The starting design is a helical minibinder of 70 residues that finds no well-defined position when modelled against its target, an RloB-like protein from Bacillota. All structures and changes in binding described here are computed, not measured.

Target sequence: MNRRCVYYVEGECERQLINSLKEQPGMVVPGKVKVYNVIQKLIPKSQLLTIQKDSIVVFLIDTDVDETKYLSQNIDRIRKYCNNVHIVNLLQVLNFEDEIIRSTDVTKVSELTKSKSISNFKSDFCRMKTEDCRKLLERHHFDIDAIWCTRPPQSFEGFAEDNSKRIILKR

Starting design: DKEALRFLQKMAKKALKKNPELAGQFYEWAYRQYQMALRAMAKATPEERKEIVARFQKKINKEYRVYFDQ

Predicted starting complex, target first:
């Protein structure tokens, strides 16, 4: 396999999800997962210079805030400073919770983790062992073909050319 | 399950009428949700089946608005 990924994800719950998918052989392209909000900040040049040639850089981002300036700048900076890197935007419509509801059998995220409330969901999801998270998603019929493929808000449509199919190995 | 299927078919027709370009993707997603509902209903009491159908319908209606009401 000659592909490598670097995942830039918005939060710890996204990191947990990607890590749980990585535990299933052949599910997603393997790679390092960094928690970094590419919508609100520029990736430091020193970090960009560590991205290996011919890599896939994945941005997993929310679309609930109508602001794409830093996203555009980060993409341009990767094209400027990195060698032959392909960028994939995984757009959450509108956020992590919405994608979990869309890709599973639950109607609120607290049902997935059996949390006291919706507000406790993120803490509970992030704290469990990655293998337990994978099993929990399987029990709730997680559908990899339903995640990160919903039409985003208009301000993000220009970033939606690439989709999750470029990082999903199993079809 | 007959109620869930009729609802799915109704929403598919509505989606096709509203925007044929997007209707296929919506239907594929909705059909998978329907399959999940069927599996859940196979293990369910009659009262639980009503709840499963209601949750399915609510979920499909919410996603329809995401696809077609923006």
């Amino acid at each position: 396999m000659n592909r490598r990924c670097v995942y830039y994800v918005e939060g710890e719950c996204e990191r947990q999800l990607i890590n749980s998918l990585k535990e299933q052989p052949g599910m997603v392209v393997p790679g390092k997962v960094k928690v970094y909000n590419v919508i609100q900040k520029l990736i430091p040049k020193s970090q960009l210079l560590t991205i290996q040639k011919d890599s896939i850089v994945v941005f997993l981002i929310d679309t609930d805030v109508d602001e794409t300036k830093y996203l555009s700048q980060n993409i341009d900076r990767i094209r400027k400073y990195c060698n032959n890197v392909h960028i994939v935007n995984l757009l959450q419509v509108l956020n992590f919770e919405d994608e979990i509801i869309r890709s599973t059998d639950v109607t609120k995220v607290s049902e997935l983790t059996k949390s006291k409330s919706i507000s406790n969901f993120k803490s509970d999801f992030c704290r469990m062992k990655t293998e337990d998270c994978r099993k929990l998603l399987e029990r709730h019929h997680f559908d990899i073909d339903a995640i990160w493929c919903t039409r985003p808000p208009q301000s993000f449509e220009g970033f939606a050319e690439d989709n999750s199919k470029r990082i999903i190995l199993k079809r | 399950d007959k109620e869930a299927l009729r609802f799915l078919q109704k929403m598919a027709k509505k989606a096709l009428k509203k925007n044929p370009e997007l209707a296929g993707q919506f239907y594929e997603w909705a059909y998978r949700q329907y399959q999940m509902a069927l599996r859940a209903m196979a293990k369910a009491t009659p009262e639980e089946r009503k709840e499963i159908v209601a949750r399915f319908q609510k979920k499909i209606n919410k996603e329809y608005r995401v696809y077609f009401d923006q």

Each design is made from, and compared with, the best one so far, called the baseline. The first carries Y67M in helix 3, where the tyrosine has no assignable target partner. Predicted binding of this mutant is roughly preserved, and the baseline stands. Exchanging the aromatic ring for a flexible side chain leaves the binder's placement uncertain.

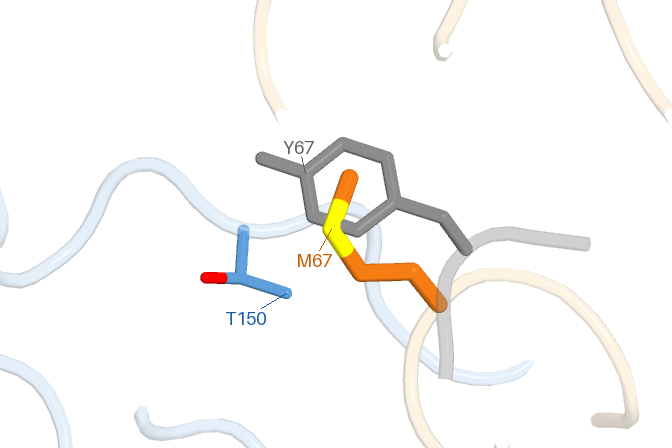
Y67M beside target T150, with the old side chain gray, the new one orange and target residues blue. Dashes in these pictures mark polar contacts in a single prediction; the description keeps to bonds found in a majority of the models.

E63Q removes a negative charge from helix 3, at another position without known contacts. When it is introduced into the baseline, modelled binding is left essentially unchanged, and the mutation is not kept. The binder still has no settled position.

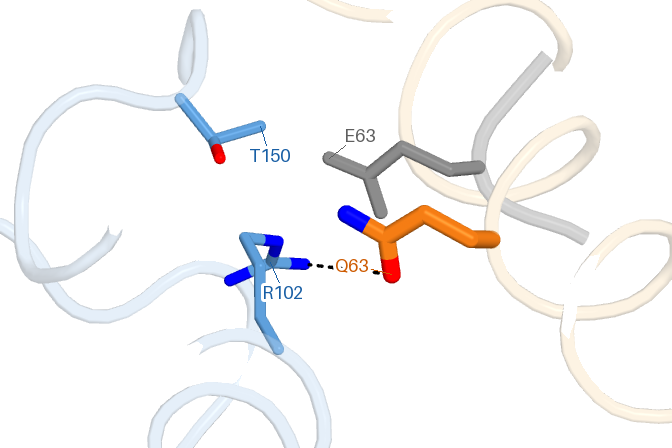
E63Q with target R102 and T150.

E63R reverses the charge of the same glutamate. The predicted effect is a looser hold on the target. Neither design docks reliably, so contacts cannot explain the difference.

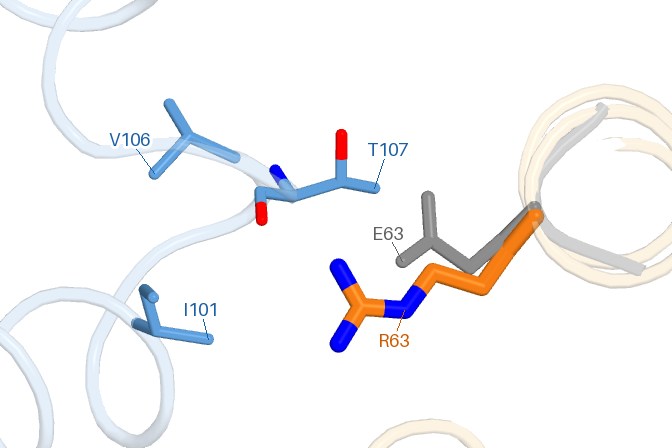
E63R with target I101, V106 and T107, the old binder superimposed on the new pose.

The next design combines L22D and R32H in helix 2 with V66D in helix 3, all at sites with no established partners. Computation suggests poorer binding. The placement remains unresolved, and the loss cannot be assigned to any one mutation.

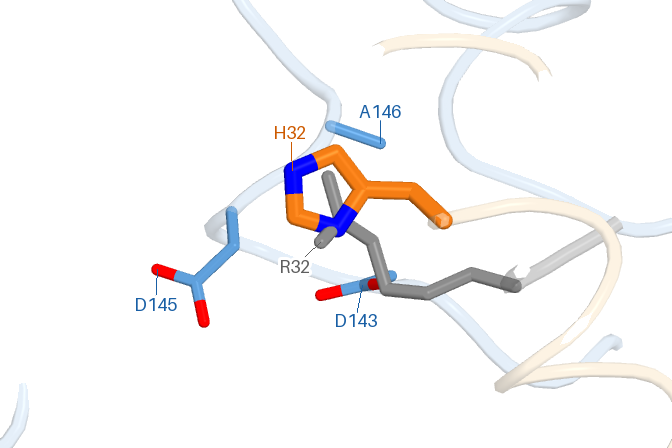
R32H with target D143, D145 and A146.

Q33M replaces a polar helix 2 residue, also without defined contacts, with a hydrophobic one. The modelled grip of this variant tightens greatly, and it becomes the baseline. The binder now adopts a definite pose, with helices 2 and 3 facing the target and M33 lying against target R102. Methionine may suit the aliphatic stem of that arginine better than glutamine does.

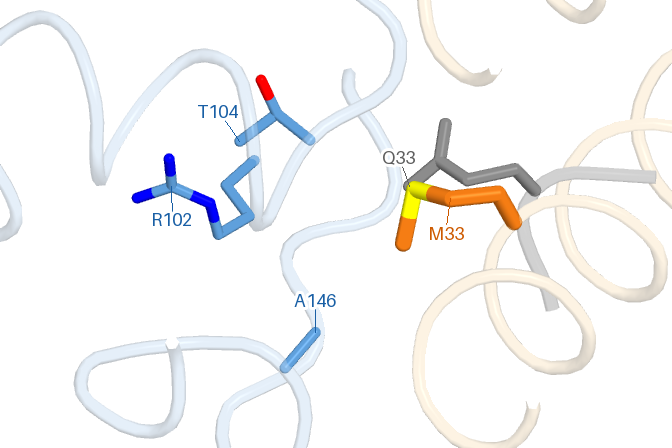
Q33M with target R102, T104 and A146.

Q25M, R39F and K59M are introduced together. In helix 2, Q25 hydrogen-bonds to the backbone of target C149, and R39 grazes target H141. In helix 3, K59 rests on target I101 and hydrogen-bonds to the backbone of I101, T104 and V106. This variant's predicted binding is far weaker than the baseline's. The defined pose disappears, plausibly because methionine side chains cannot replace those hydrogen bonds, although the individual effects are not separated.

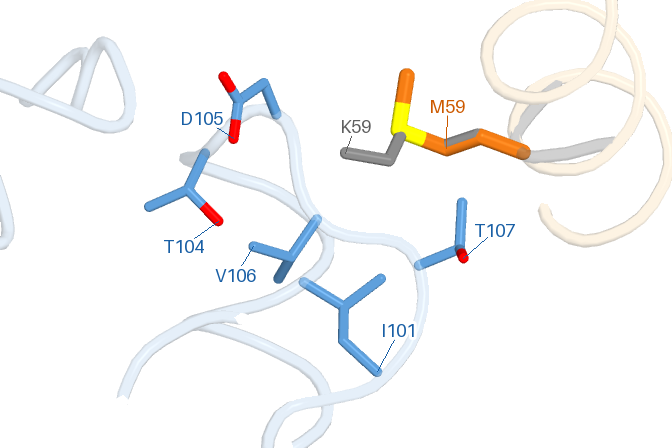
K59M with target I101, T104, D105, V106 and T107, the variant superimposed on the earlier design's pose.

L22W enlarges a helix 2 leucine that lies against target R151. Predicted binding of the mutant is greatly enhanced, and L22W joins Q33M in the baseline. W22 keeps the same partner, while M33 loses its contact with target R102. The broad indole ring probably offers R151 more surface and perhaps a cation–π interaction.

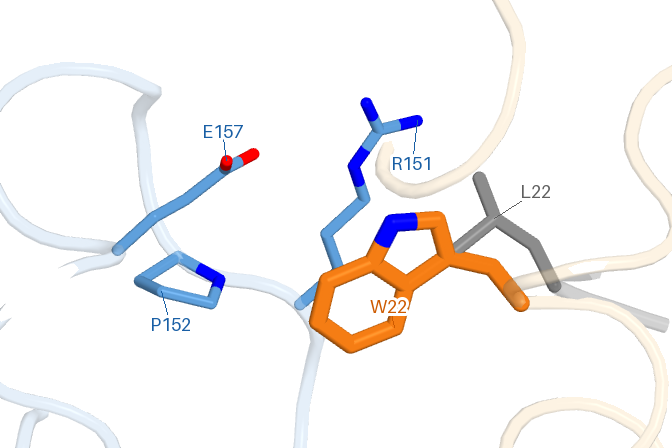
L22W with target R151, P152 and E157.

Another design combines W22Y, K43S and R55K. W22 lies on target R151, and K43 in helix 2 has no lasting target contact. R55 in helix 3 hydrogen-bonds to the backbone of target D105, rests on T107 and forms a salt bridge with E111. When these mutations enter the baseline, computed binding is weakened. Y22 still meets R151, and K55 retains T107 and E111 but loses the backbone bond. Binder R32 and M33 gain contacts with target A146 and R102, respectively. The smaller ring at position 22 is one possible cause of the decline.

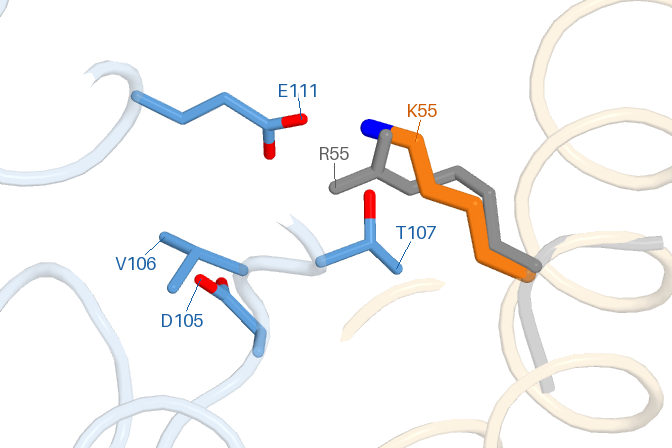
R55K with target D105, V106, T107 and E111.

N19W replaces a loop asparagine that only brushes target R151. The expected effect is a looser hold. The tryptophan makes similarly marginal contact, while binder Y67 gains a hydrogen bond to target T150 and binder Q70 to the backbone of target P152. These contacts do not explain the loss.

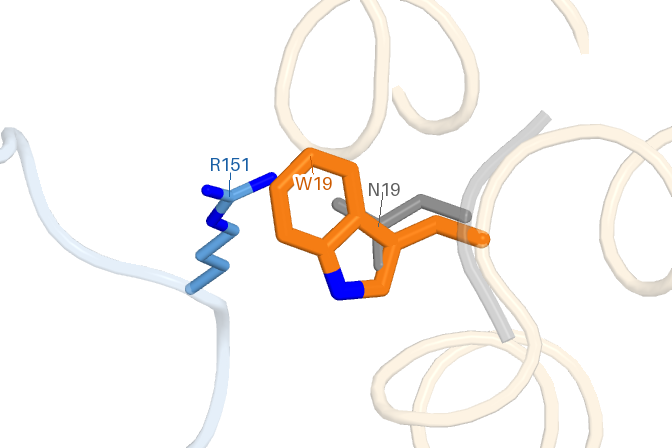
N19W with target R151.

R55K is next made alone, replacing the arginine that engages target D105, T107 and E111. Computation suggests about the same binding, and the baseline keeps R55. The lysine touches T107 without the backbone bond or salt bridge, so these appear dispensable. This points to W22Y, K43S or their combination with R55K as the source of the earlier decline.

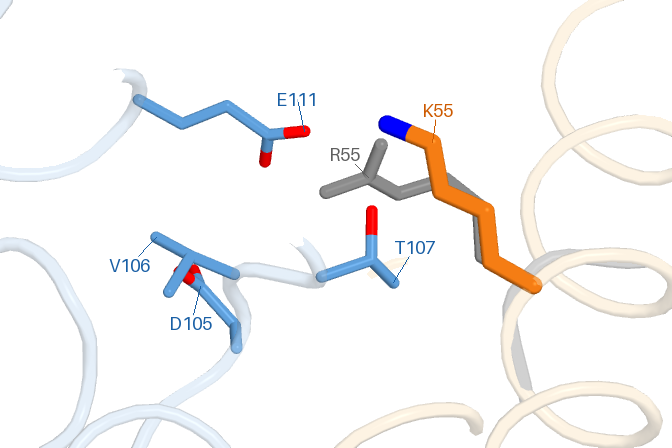
R55K with target D105, V106, T107 and E111.

Q25Y, K62Y and E63Q form the next design. Q25 bonds to the backbone of target C149, and K62 in helix 3 lightly touches target D98 and I101. E63 lies against target R102, forms a salt bridge with it and hydrogen-bonds to target T150. The variant's predicted grip loosens sharply. Y25 has no persistent contact, Y62 grazes target D98 and R102, and Q63 hydrogen-bonds to R102 and T150 without the charge pairing. Losing the C149 bond and the salt bridge may each contribute.

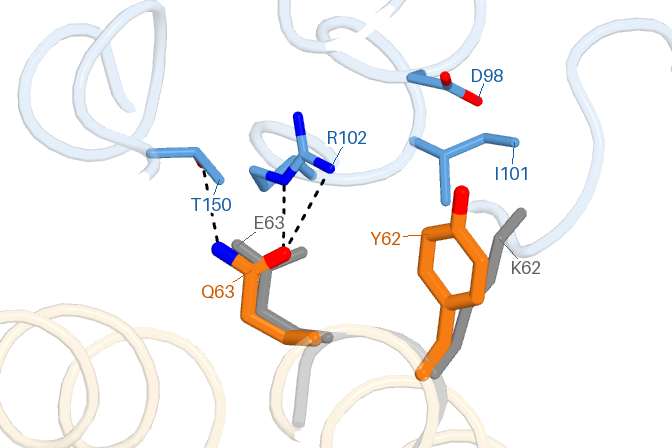
E63Q and K62Y with target D98, I101, R102 and T150.

M36P is combined with K59E and E63Q. M36 in helix 2 covers target T104, D105 and H141, K59 bonds to the target backbone, and E63 engages target R102 and T150. Modelled binding of this variant is far weaker than that of the baseline. The pose shifts, leaving P36 with only glancing contacts, E59 paired with target R102, and Q63 against target T150 and the R151 backbone. Binder W29 moves from R102 to target C149 and T150, and Q25 loses its backbone bond. Proline may distort helix 2, and glutamate cannot donate the hydrogen bonds that lysine did.

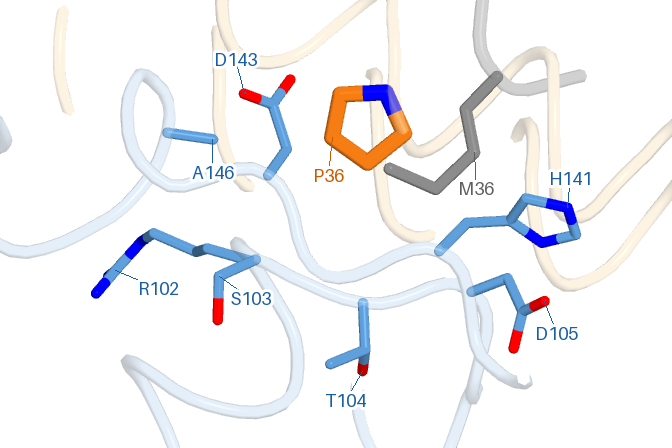
M36P with target R102, T104, D105, H141, D143 and A146.

R55E reverses the charge facing target D105, T107 and E111. Predicted binding of the mutant is diminished. E55 keeps only the T107 contact, while binder Q70 gains a hydrogen bond to the backbone of target P152. Because R55K alone loses the same interactions at little cost, repulsion from the acidic D105 and E111 is the likelier explanation.

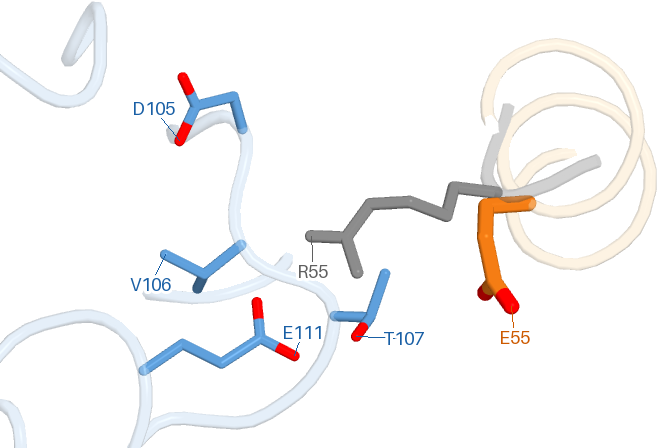
R55E with target D105, V106, T107 and E111.

E63L puts a hydrophobic residue in place of the glutamate that engages target R102 and T150. When it is introduced, computed binding is severely weakened. The binder no longer docks in a reliable orientation. Leucine can supply neither the salt bridge nor the hydrogen bond, suggesting that these help anchor the pose. The earlier tolerance of E63Q alone occurred in a design with no settled pose to lose.

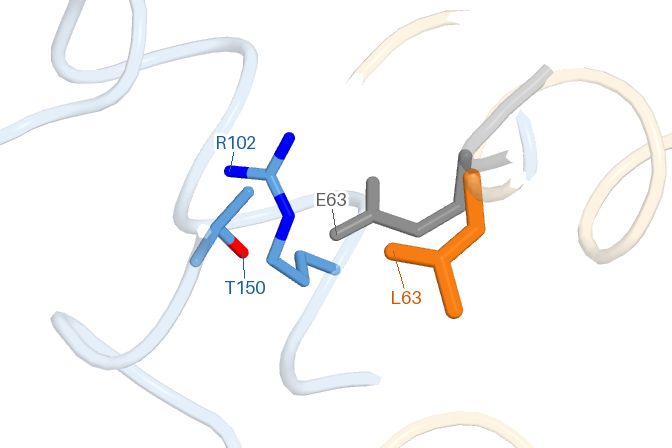
E63L with target R102 and T150, the variant superimposed on the earlier design's pose.

M36G, K59R and E63Q alter the methionine over target T104, D105 and H141, the backbone-binding lysine, and the glutamate paired with target R102. The predicted result is a looser hold. The binder takes a different pose, in which G36 has no steady partner and Q63 rests on R102. R59 bonds to the backbone of target R102, S103, T104 and H141 and pairs with D143. These new interactions apparently fail to offset the lost ones, though no single mutation can be blamed.

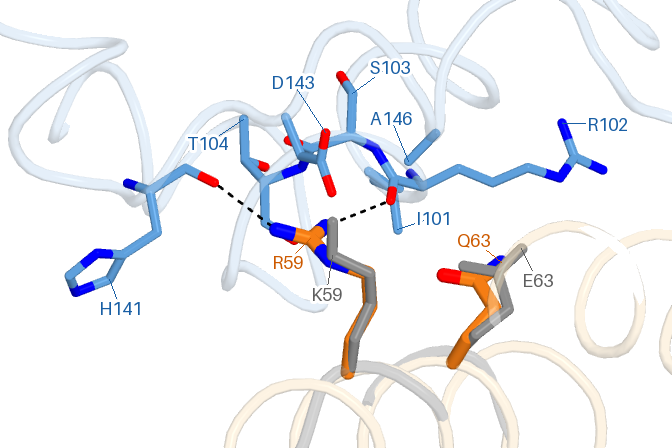
K59R and E63Q with target R102, S103, T104, H141 and D143, the old binder superimposed on the new pose.

N19D, A40L and V66T are made together. N19 brushes target R151, A40 in helix 2 has no regular contact, and V66 skims target V93, R102, T150 and R151. Computation suggests better binding, and all three mutations enter the baseline. D19 forms a salt bridge with R151 and L40 reaches target H141, while T66 stays as peripheral as the valine. The added charge pair and packing are plausible contributors, but neither is tested alone.

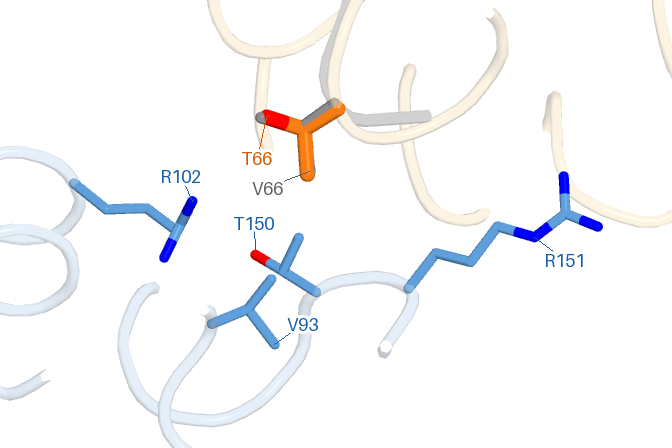
V66T with target V93, R102, T150 and R151.

This design is the best overall. It carries N19D, L22W, Q33M, A40L and V66T, has a well-defined modelled interface, and is predicted to bind far better than the start.

Final design: DKEALRFLQKMAKKALKKDPEWAGQFYEWAYRMYQMALRLMAKATPEERKEIVARFQKKINKEYRTYFDQ

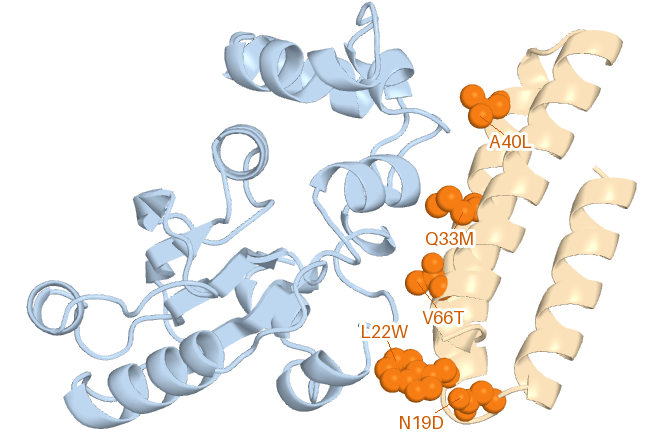
The whole final complex, with the target pale blue, the binder pale orange and side chains that differ from the start as orange spheres.

The predictions favor a binder that engages target R102 and R151 through both packing and complementary charge. At R151, this means tryptophan at binder position 22, possibly helped by aspartate at 19. At R102, it means glutamate at 63, alongside the packing and backbone hydrogen bond of W29. Methionine at 33 is favored over glutamine, although its own R102 contact does not persist.

The favored interface also has Q25 and K59 hydrogen-bonding to the target backbone, hydrophobic M36 and L40 against target H141, and arginine or lysine at 55. Support for positions 25, 36, 40 and 59 comes from contacts and combined mutations only. In the final model, binder R32 additionally pairs with target D143 and D145, K62 pairs with target D98, and Y67 lies along target C149 to R151.

The predictions disfavor leucine or arginine at 63, glutamate at 55 and tryptophan at 19, as well as the tested combinations that replace Q25, M36 or K59, even where these create new contacts.